Nanobody edits against a PadR transcription regulator

The target is Transcription regulator PadR N-terminal domain-containing protein, possibly one domain of it: MHDLTGFQRDVLYAIAGHDEPHGLAIKDELENYYETEILAGRLYPNLDTLVDKGLVEKGTVDRRTNSYSLTRRGRRETEARREWEQQYVGELLVDS

Starting nanobody, numbered sequentially along the chain: EVQLVESGGGLVQAGGSLRLSCVASGIGANVDNMAWYRQPPGNERDWVATIEGDKTEYADSVKGRFTVSRDNAKNTLYLQMNSLEPEDTATYYCWDPKESIWGQGTLVTVSS

Co-folded model of the target and the binder:
Amino acid sequence: MHDLTGFQRDVLYAIAGHDEPHGLAIKDELENYYETEILAGRLYPNLDTLVDKGLVEKGTVDRRTNSYSLTRRGRRETEARREWEQQYVGELLVDS
Amino acid sequence: EVQLVESGGGLVQAGGSLRLSCVASGIGANVDNMAWYRQPPGNERDWVATIEGDKTEYADSVKGRFTVSRDNAKNTLYLQMNSLEPEDTATYYCWDPKESIWGQGTLVTVSS
Repeated sequence: MHDLTGFQRDVLYAIAGHDEPHGLAIKDELENYYETEILAGRLYPNLDTLVDKGLVEKGTVDRRTNSYSLTRRGRRETEARREWEQQYVGELLVDS
Repeated sequence: EVQLVESGGGLVQAGGSLRLSCVASGIGANVDNMAWYRQPPGNERDWVATIEGDKTEYADSVKGRFTVSRDNAKNTLYLQMNSLEPEDTATYYCWDPKESIWGQGTLVTVSS
């Protein structure tokens, strides 16, 4: 997780929040969070990087459509990052 | 078969400017939807800019300094880089989403 860009982490979370999403579903989720368009030239090479790093598995739905899912390592790393983040967010909420 | 060839890289002083080109060739080649990435020495490839139709998108680190554009008549993608900093040192690549291909890269070195 420490070797990922912020965008790559957000992509990973978008995949985790869905059941084997297509690229368009990932794109839509990120656009909703970012409140701006995310173009294919940004998204797909970063998805391929996550596959190359062994965090994401690319499946084929048909000739034009791929699905994406977390690998076992991708799931473990995402859960560990969430737990680490919770440690710091809990501290901030003390003073609100 | 589509091929991408980057050019225009070189050595430039900090604060300087450089324009990169990416020429697309082959049957069906066009530069309608394209992206720029860069790979700093010893690091992974990072997204720089995307142009798709009339829309552009830039990495925060280059916003206001870099401009992506194209000339469809020449099948050429451009990256205008202004106010260059040493951290902009990298090999710059163009990427074609239609063919899922990369160019060979062009080296940019920014000295302080």

All structures and outcomes here are computed, so every statement about binding is a prediction and not a measurement.

1. The first mutant changes asparagine 30 to serine in CDR1 and serine 100 to arginine in CDR3, and is predicted to stabilize the complex. Position 30 has no lasting contact with the target before or after. Ser100 has none either, whereas the longer Arg100 lies against target Tyr44, though it also brings its positive charge near target Lys58. The tyrosine contact is a tempting explanation, but paired edits cannot show which one matters. Both are kept, making this the current lead.

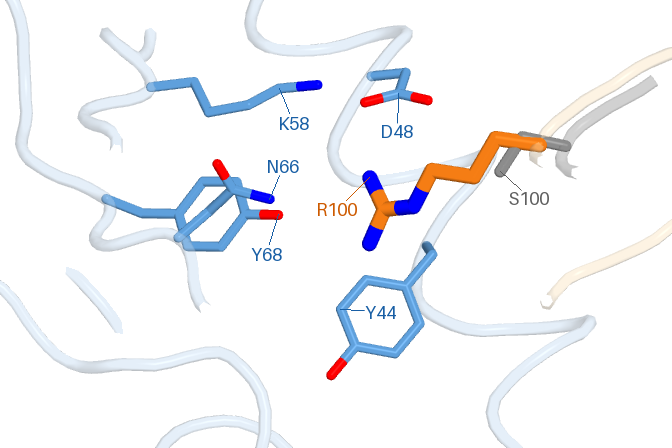
Serine 100 to arginine near target Tyr44 and Lys58, with the old side chain in gray, the new one in orange and target residues in blue. These views use one predicted model apiece and draw its polar contacts as dashes; only those that persist from model to model count as bonds in the text.

2. Glutamate 52 to isoleucine in CDR2, together with arginine 100 to isoleucine, is predicted to destabilize the complex severely. In the current lead, Glu52 rests against target Leu39 and Ala40 and hydrogen bonds to the backbone of Ala40 and Gly41. Isoleucine's side chain cannot make such bonds, which makes position 52 the likelier culprit, although the arginine that touches target Tyr44 goes too. The mutant has no reliable placement on the target and is dropped.

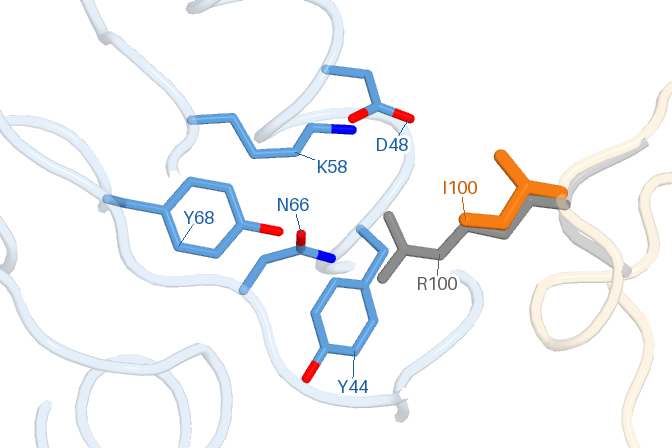
Arginine 100 to isoleucine, overlaid on the lead's pose, near target Tyr44 and Lys58.

3. Changing threonine 50 to histidine in CDR2 is also predicted to be strongly destabilizing. The compact Thr50 fits against target Leu39 and Gly41, while the histidine mutant finds no dependable binding position. Glycine has no side chain, so a partner can come very close to the backbone there, and a ring probably needs more room than that allows.

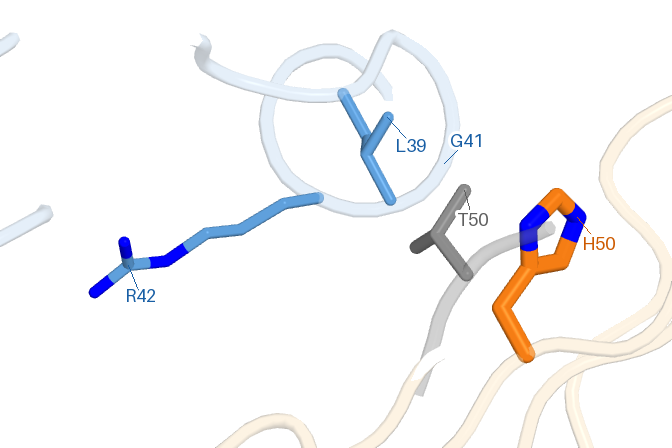
Threonine 50 to histidine beside target Leu39, Gly41 and Arg42.

4. With glutamate 57 to glutamine, in CDR2, predicted stability is essentially unchanged. Glu57 forms a salt bridge with target Arg42, touches Leu39 and hydrogen bonds to the Leu39 backbone. Gln57 gives up the salt bridge but still touches Leu39, and bonds to the backbone of target Glu37 instead. The charge appears dispensable when a polar side chain of similar shape can find another partner. The current lead keeps its glutamate.

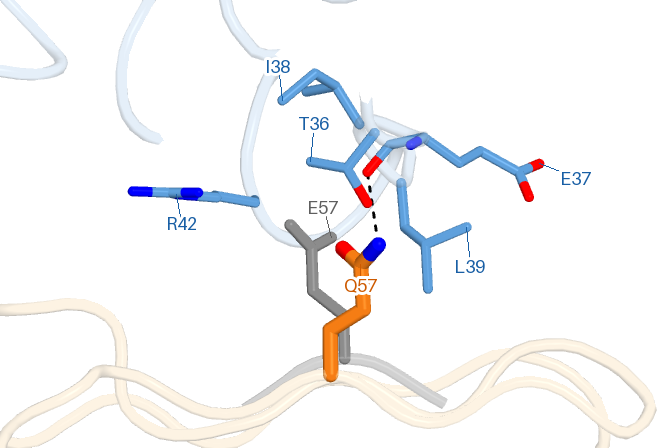
Glutamate 57 to glutamine among target Glu37, Leu39 and Arg42.

5. Glutamate 57 to histidine is predicted to destabilize the complex badly. No trustworthy arrangement emerges to replace the glutamate's contacts with target Leu39 and Arg42. Losing the salt bridge is an insufficient explanation, since glutamine loses it too. More likely, the stiff ring cannot follow the target's loop and reach its backbone as the two flexible side chains do.

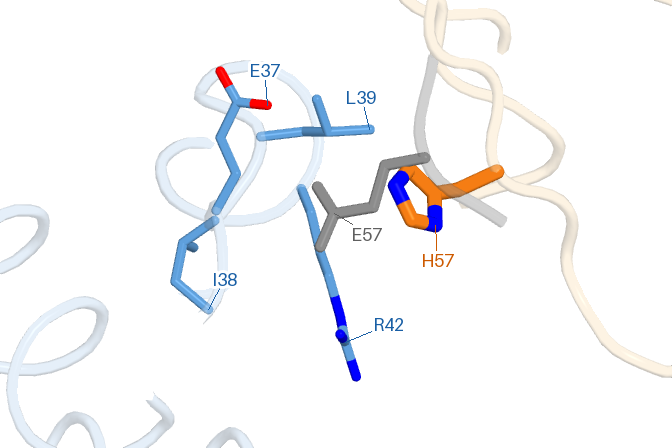
Glutamate 57 to histidine near target Glu37, Leu39 and Arg42.

6. Arginine 100 to glutamine leaves the predicted stability about where it is. Gln100 loses the contact with target Tyr44 and only grazes Lys58, with no clash of like charges. The loss and the relief may cancel, or neither may matter much. Either way, arginine is not uniquely suited here, though it stays in the current lead.

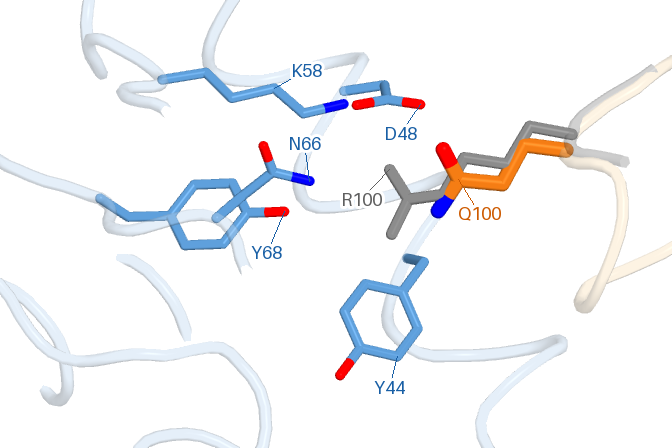
Arginine 100 to glutamine near target Tyr44 and Lys58.

7. Pairing threonine 50 to tyrosine with glutamate 52 to leucine is predicted to cause a large loss of stability. Both CDR2 positions normally meet the target between Leu39 and Gly41, where a loop runs into a helix, and the mutant cannot be placed there with any certainty. Tyrosine adds bulk at a close approach, and leucine removes a hydrogen-bonding group. Either could be enough, and this mutant does not separate them.

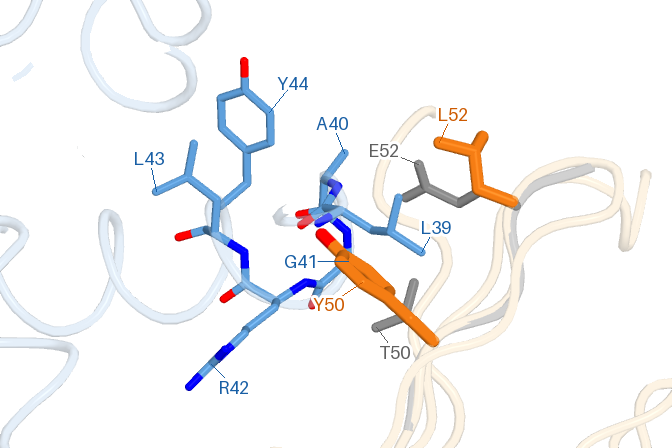
Threonine 50 to tyrosine and glutamate 52 to leucine, overlaid on the lead's pose, by target Leu39, Ala40 and Gly41.

8. Proline 97 to valine, in CDR3, is predicted to stabilize the complex. Pro97 only brushes target Gly41, and Val97 brushes both Ala40 and Gly41. That small change in contact hardly explains the gain. Valine may fit this edge of the helix better, or removing proline's backbone constraint may let CDR3 settle differently. The edit joins Ser30 and Arg100 in the current lead.

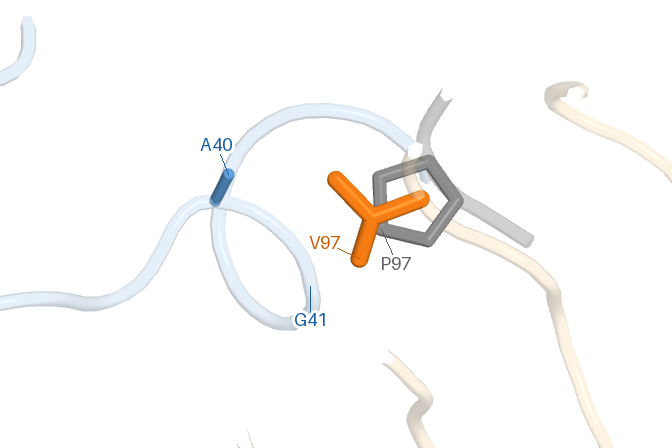
Proline 97 to valine next to target Ala40 and Gly41.

9. Glutamate 52 to methionine plus arginine 100 to proline is predicted to destabilize the complex sharply. Methionine has roughly glutamate's reach but is a poor substitute in hydrogen bonds to the target's Ala40 and Gly41 backbone. Proline removes the side chain that reaches target Tyr44 and restricts CDR3. The mutant's binding position is unresolved, and although suspicion falls on position 52 again, there are two edits to account for.

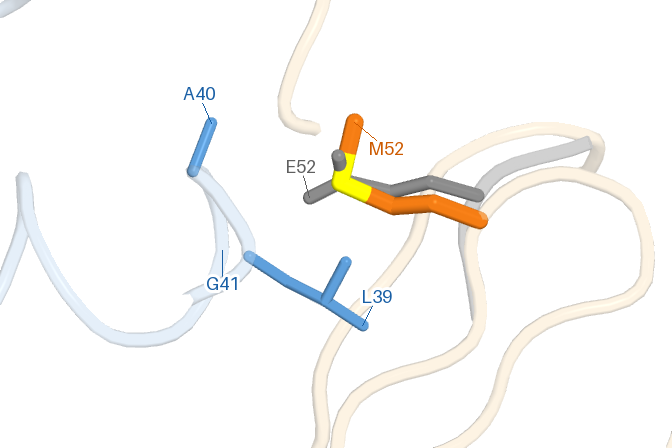
Glutamate 52 to methionine beside target Leu39, Ala40 and Gly41.

10. On its own, glutamate 52 to leucine is predicted to be heavily destabilizing. The complex no longer takes a well-defined form, and this time one edit is responsible. Backbone NH groups at the start of a helix lack their usual partners, and a carboxylate is well suited to capping them. That is plausibly what Glu52 does for target Ala40 and Gly41, and a hydrocarbon side chain cannot do it.

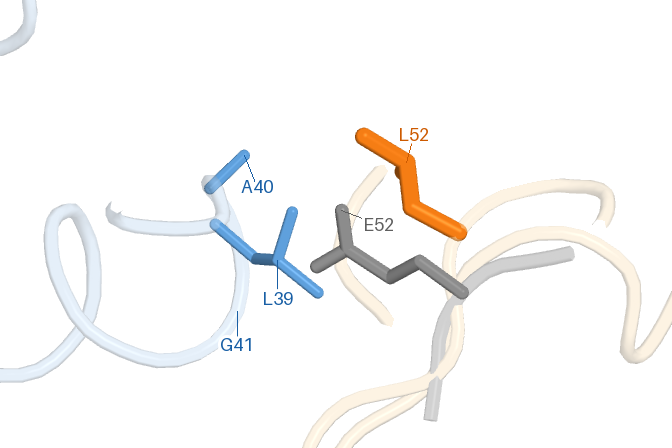
Glutamate 52 to leucine facing target Leu39, Ala40 and Gly41.

11. For valine 97 to leucine combined with arginine 100 to asparagine, the prediction is a greatly destabilized complex. Val97 lightly meets target Ala40 and Gly41, and Arg100 meets Tyr44, but the mutant has no credible fit to compare. Since position 100 accepts glutamine, a close relative of asparagine, the longer leucine may be crowding the helix. Neither edit is tested alone, so this remains an inference.

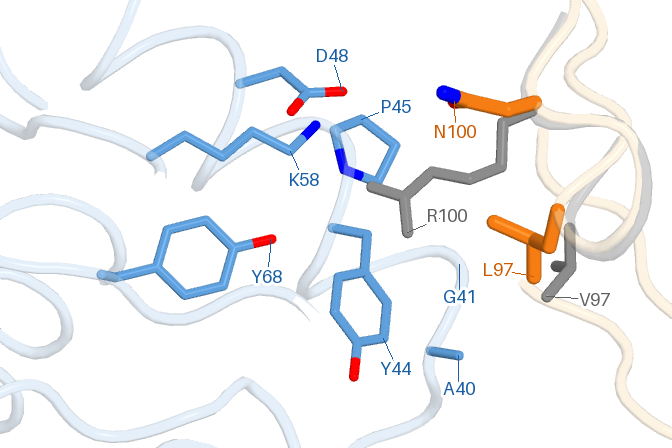
Valine 97 to leucine and arginine 100 to asparagine, overlaid on the lead's pose, near target Ala40, Gly41 and Tyr44.

12. Threonine 50 to arginine is predicted to destabilize the complex by a wide margin. Threonine's fit against target Leu39 and Gly41 gives way to an uncertain placement. Arginine could be repelled by nearby target Arg42, but size is the simpler reading, because histidine and tyrosine are also larger than threonine and also appear in strongly destabilized mutants.

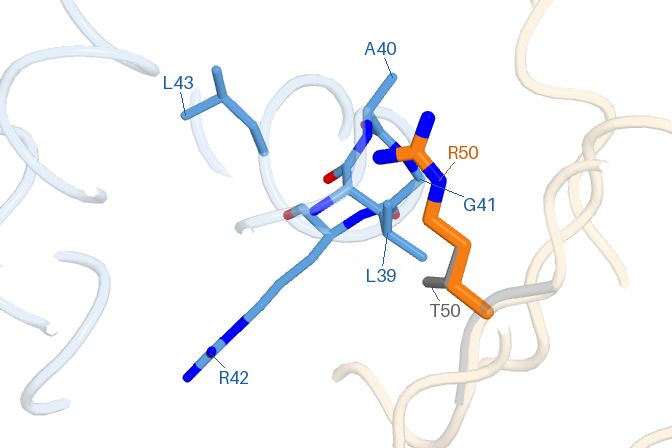
Threonine 50 to arginine, overlaid on the lead's pose, near target Leu39, Gly41 and Arg42.

13. Arginine 100 to proline, now alone, makes no real difference to predicted stability. Pro100 keeps no persistent contact with the target, so the current lead can evidently do without the touch on target Tyr44. This points to Met52 as the trouble in mutant 9, and weakens the idea that the Tyr44 contact explains mutant 1. The proline is not carried forward.

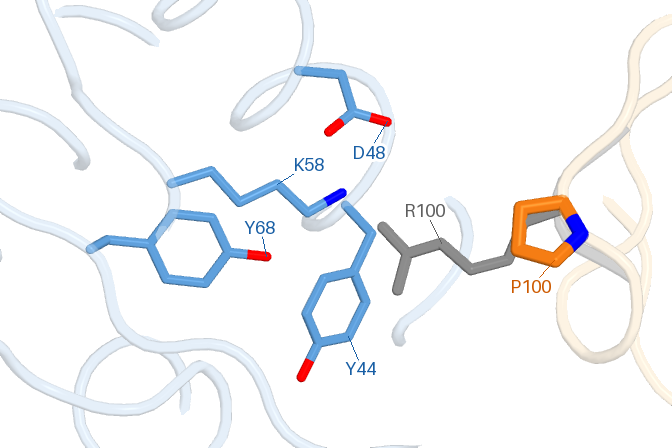
Arginine 100 to proline near target Tyr44 and Lys58.

14. Changing alanine 35 to glutamine, in CDR1, is predicted to destabilize the complex drastically. Ala35 sets its methyl group directly against target Gly41, while the glutamine mutant has no convincing docked position. As at position 50, there is probably too little space, and a long polar side chain would hold the two surfaces apart.

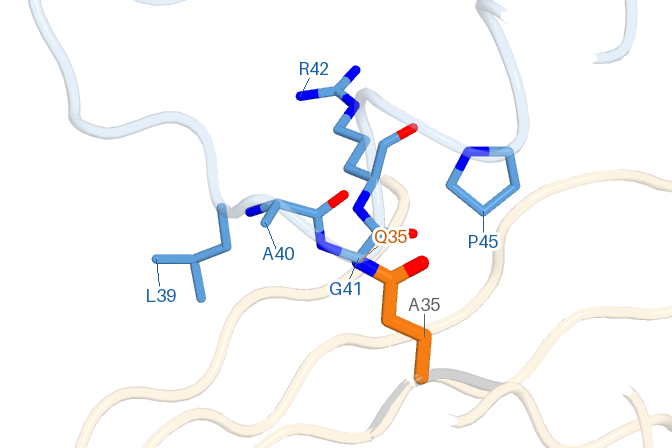
Alanine 35 to glutamine, overlaid on the lead's pose, by target Ala40, Gly41 and Pro45.

15. Lysine 55 to arginine, in CDR2, is predicted to be neutral for stability. Both side chains lie along target Glu37 and Leu39 and form a salt bridge with Glu37. Each offers a long, flexible stem with a positive tip, so they seem to do the same job. Lysine stays.

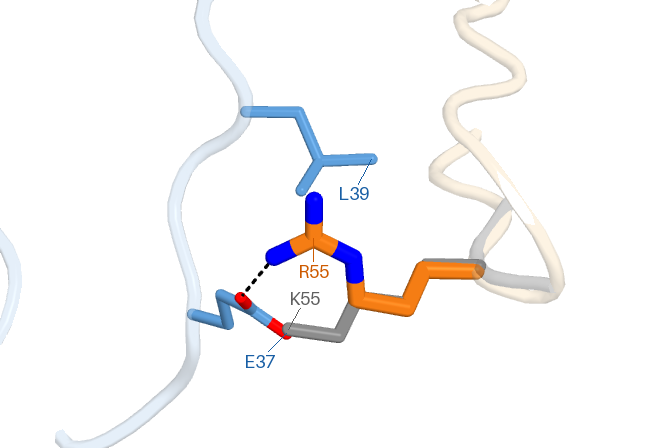
Lysine 55 to arginine alongside target Glu37 and Leu39.

16. Glutamate 52 to leucine with tryptophan 95 to phenylalanine, in CDR3, is predicted to leave the complex far less stable. Trp95 normally covers target Gly41 and Pro45, and Glu52 bonds to the neighboring backbone, but the mutant's position is poorly defined. Leu52 is already enough to produce this result, so we learn only that phenylalanine does not rescue it.

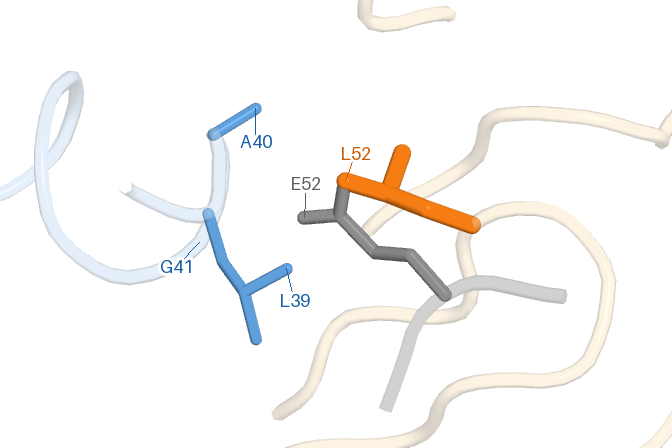
Glutamate 52 to leucine near target Leu39, Ala40 and Gly41.

17. Threonine 56 to alanine, in CDR2, neither stabilizes nor destabilizes the predicted complex appreciably. Either residue just skims target Leu39, suggesting that this side chain contributes little. Binder Thr50 gains a hydrogen bond to the backbone of target Arg42, without an overall benefit, and the edit is not kept.

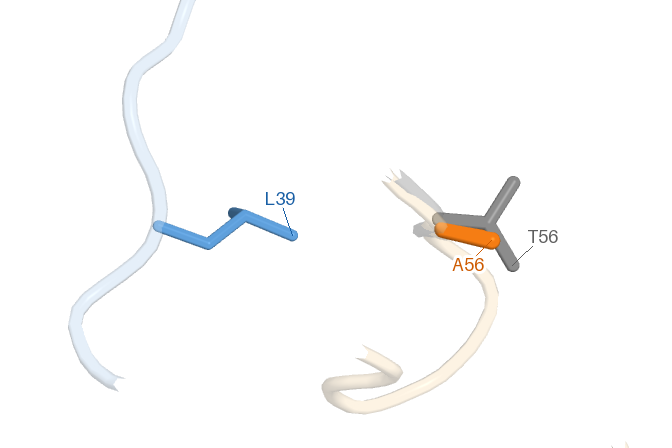
Threonine 56 to alanine beside target Leu39.

18. With arginine 100 to methionine, the complex is predicted to be about as stable as before. Met100 preserves the contact with target Tyr44 and removes the positive charge near Lys58, and binder Thr50 again bonds to the target's Arg42 backbone. This looks tidier chemically, but the lack of a gain suggests that the repulsion costs little. The current lead stands.

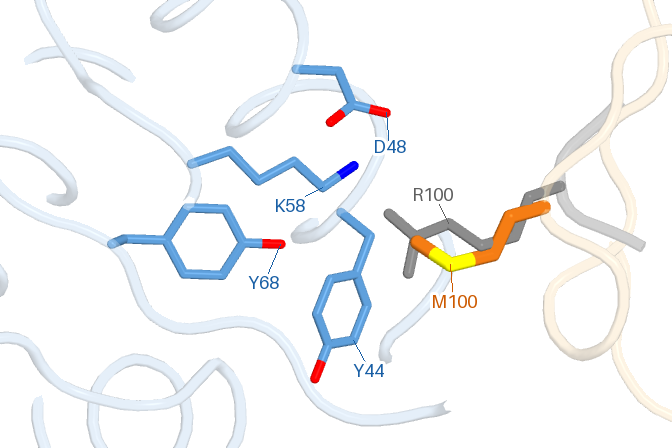
Arginine 100 to methionine near target Tyr44 and Lys58.

The best design overall is mutant 8, carrying asparagine 30 to serine, proline 97 to valine and serine 100 to arginine. It is predicted to form a much more stable complex than the starting nanobody, with moderate confidence in the modelled interface.

Final sequence: EVQLVESGGGLVQAGGSLRLSCVASGIGASVDNMAWYRQPPGNERDWVATIEGDKTEYADSVKGRFTVSRDNAKNTLYLQMNSLEPEDTATYYCWDVKERIWGQGTLVTVSS

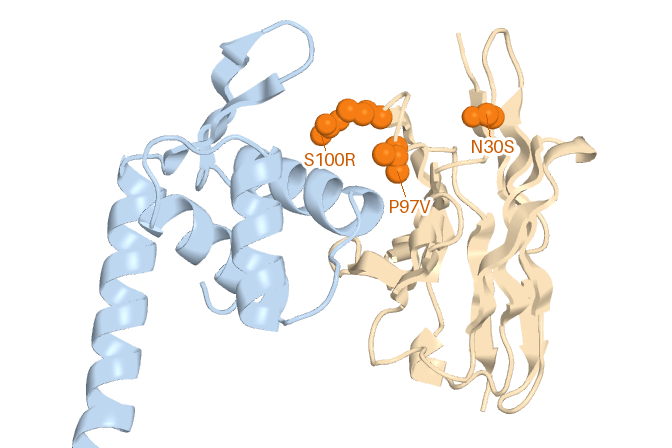
The whole final complex, with the target in pale blue, the binder in pale orange and the side chains that differ from the start as orange spheres.

The predictions favor a binder that fits closely around the target's stretch from Leu39 to Pro45. Opposite target Gly41, they favor small side chains at binder positions 35 and 50, and glutamate at 52 to hydrogen bond with the helix backbone. Valine is preferred to proline at 97, with leucine suspect. Along the target's loop, binder position 57 suits glutamate or glutamine, and 55 suits lysine or arginine beside target Glu37.

The binder's aromatic residues complete the modelled interface. Tyr37 bonds to the backbone of target Gly41 and Arg42, Trp47 lies against Arg42, and Tyr37, Trp95 and Trp102 meet Pro45. Binder Glu44 also pairs with target Lys53, despite sitting near Asp3. None of these is edited alone, so their individual importance is untested.

Binder position 56 tolerates alanine, and 100 accepts arginine, glutamine, proline or methionine with little predicted change. What the predictions argue against is extra bulk at 35 or 50, a hydrophobic replacement at 52, and histidine at 57.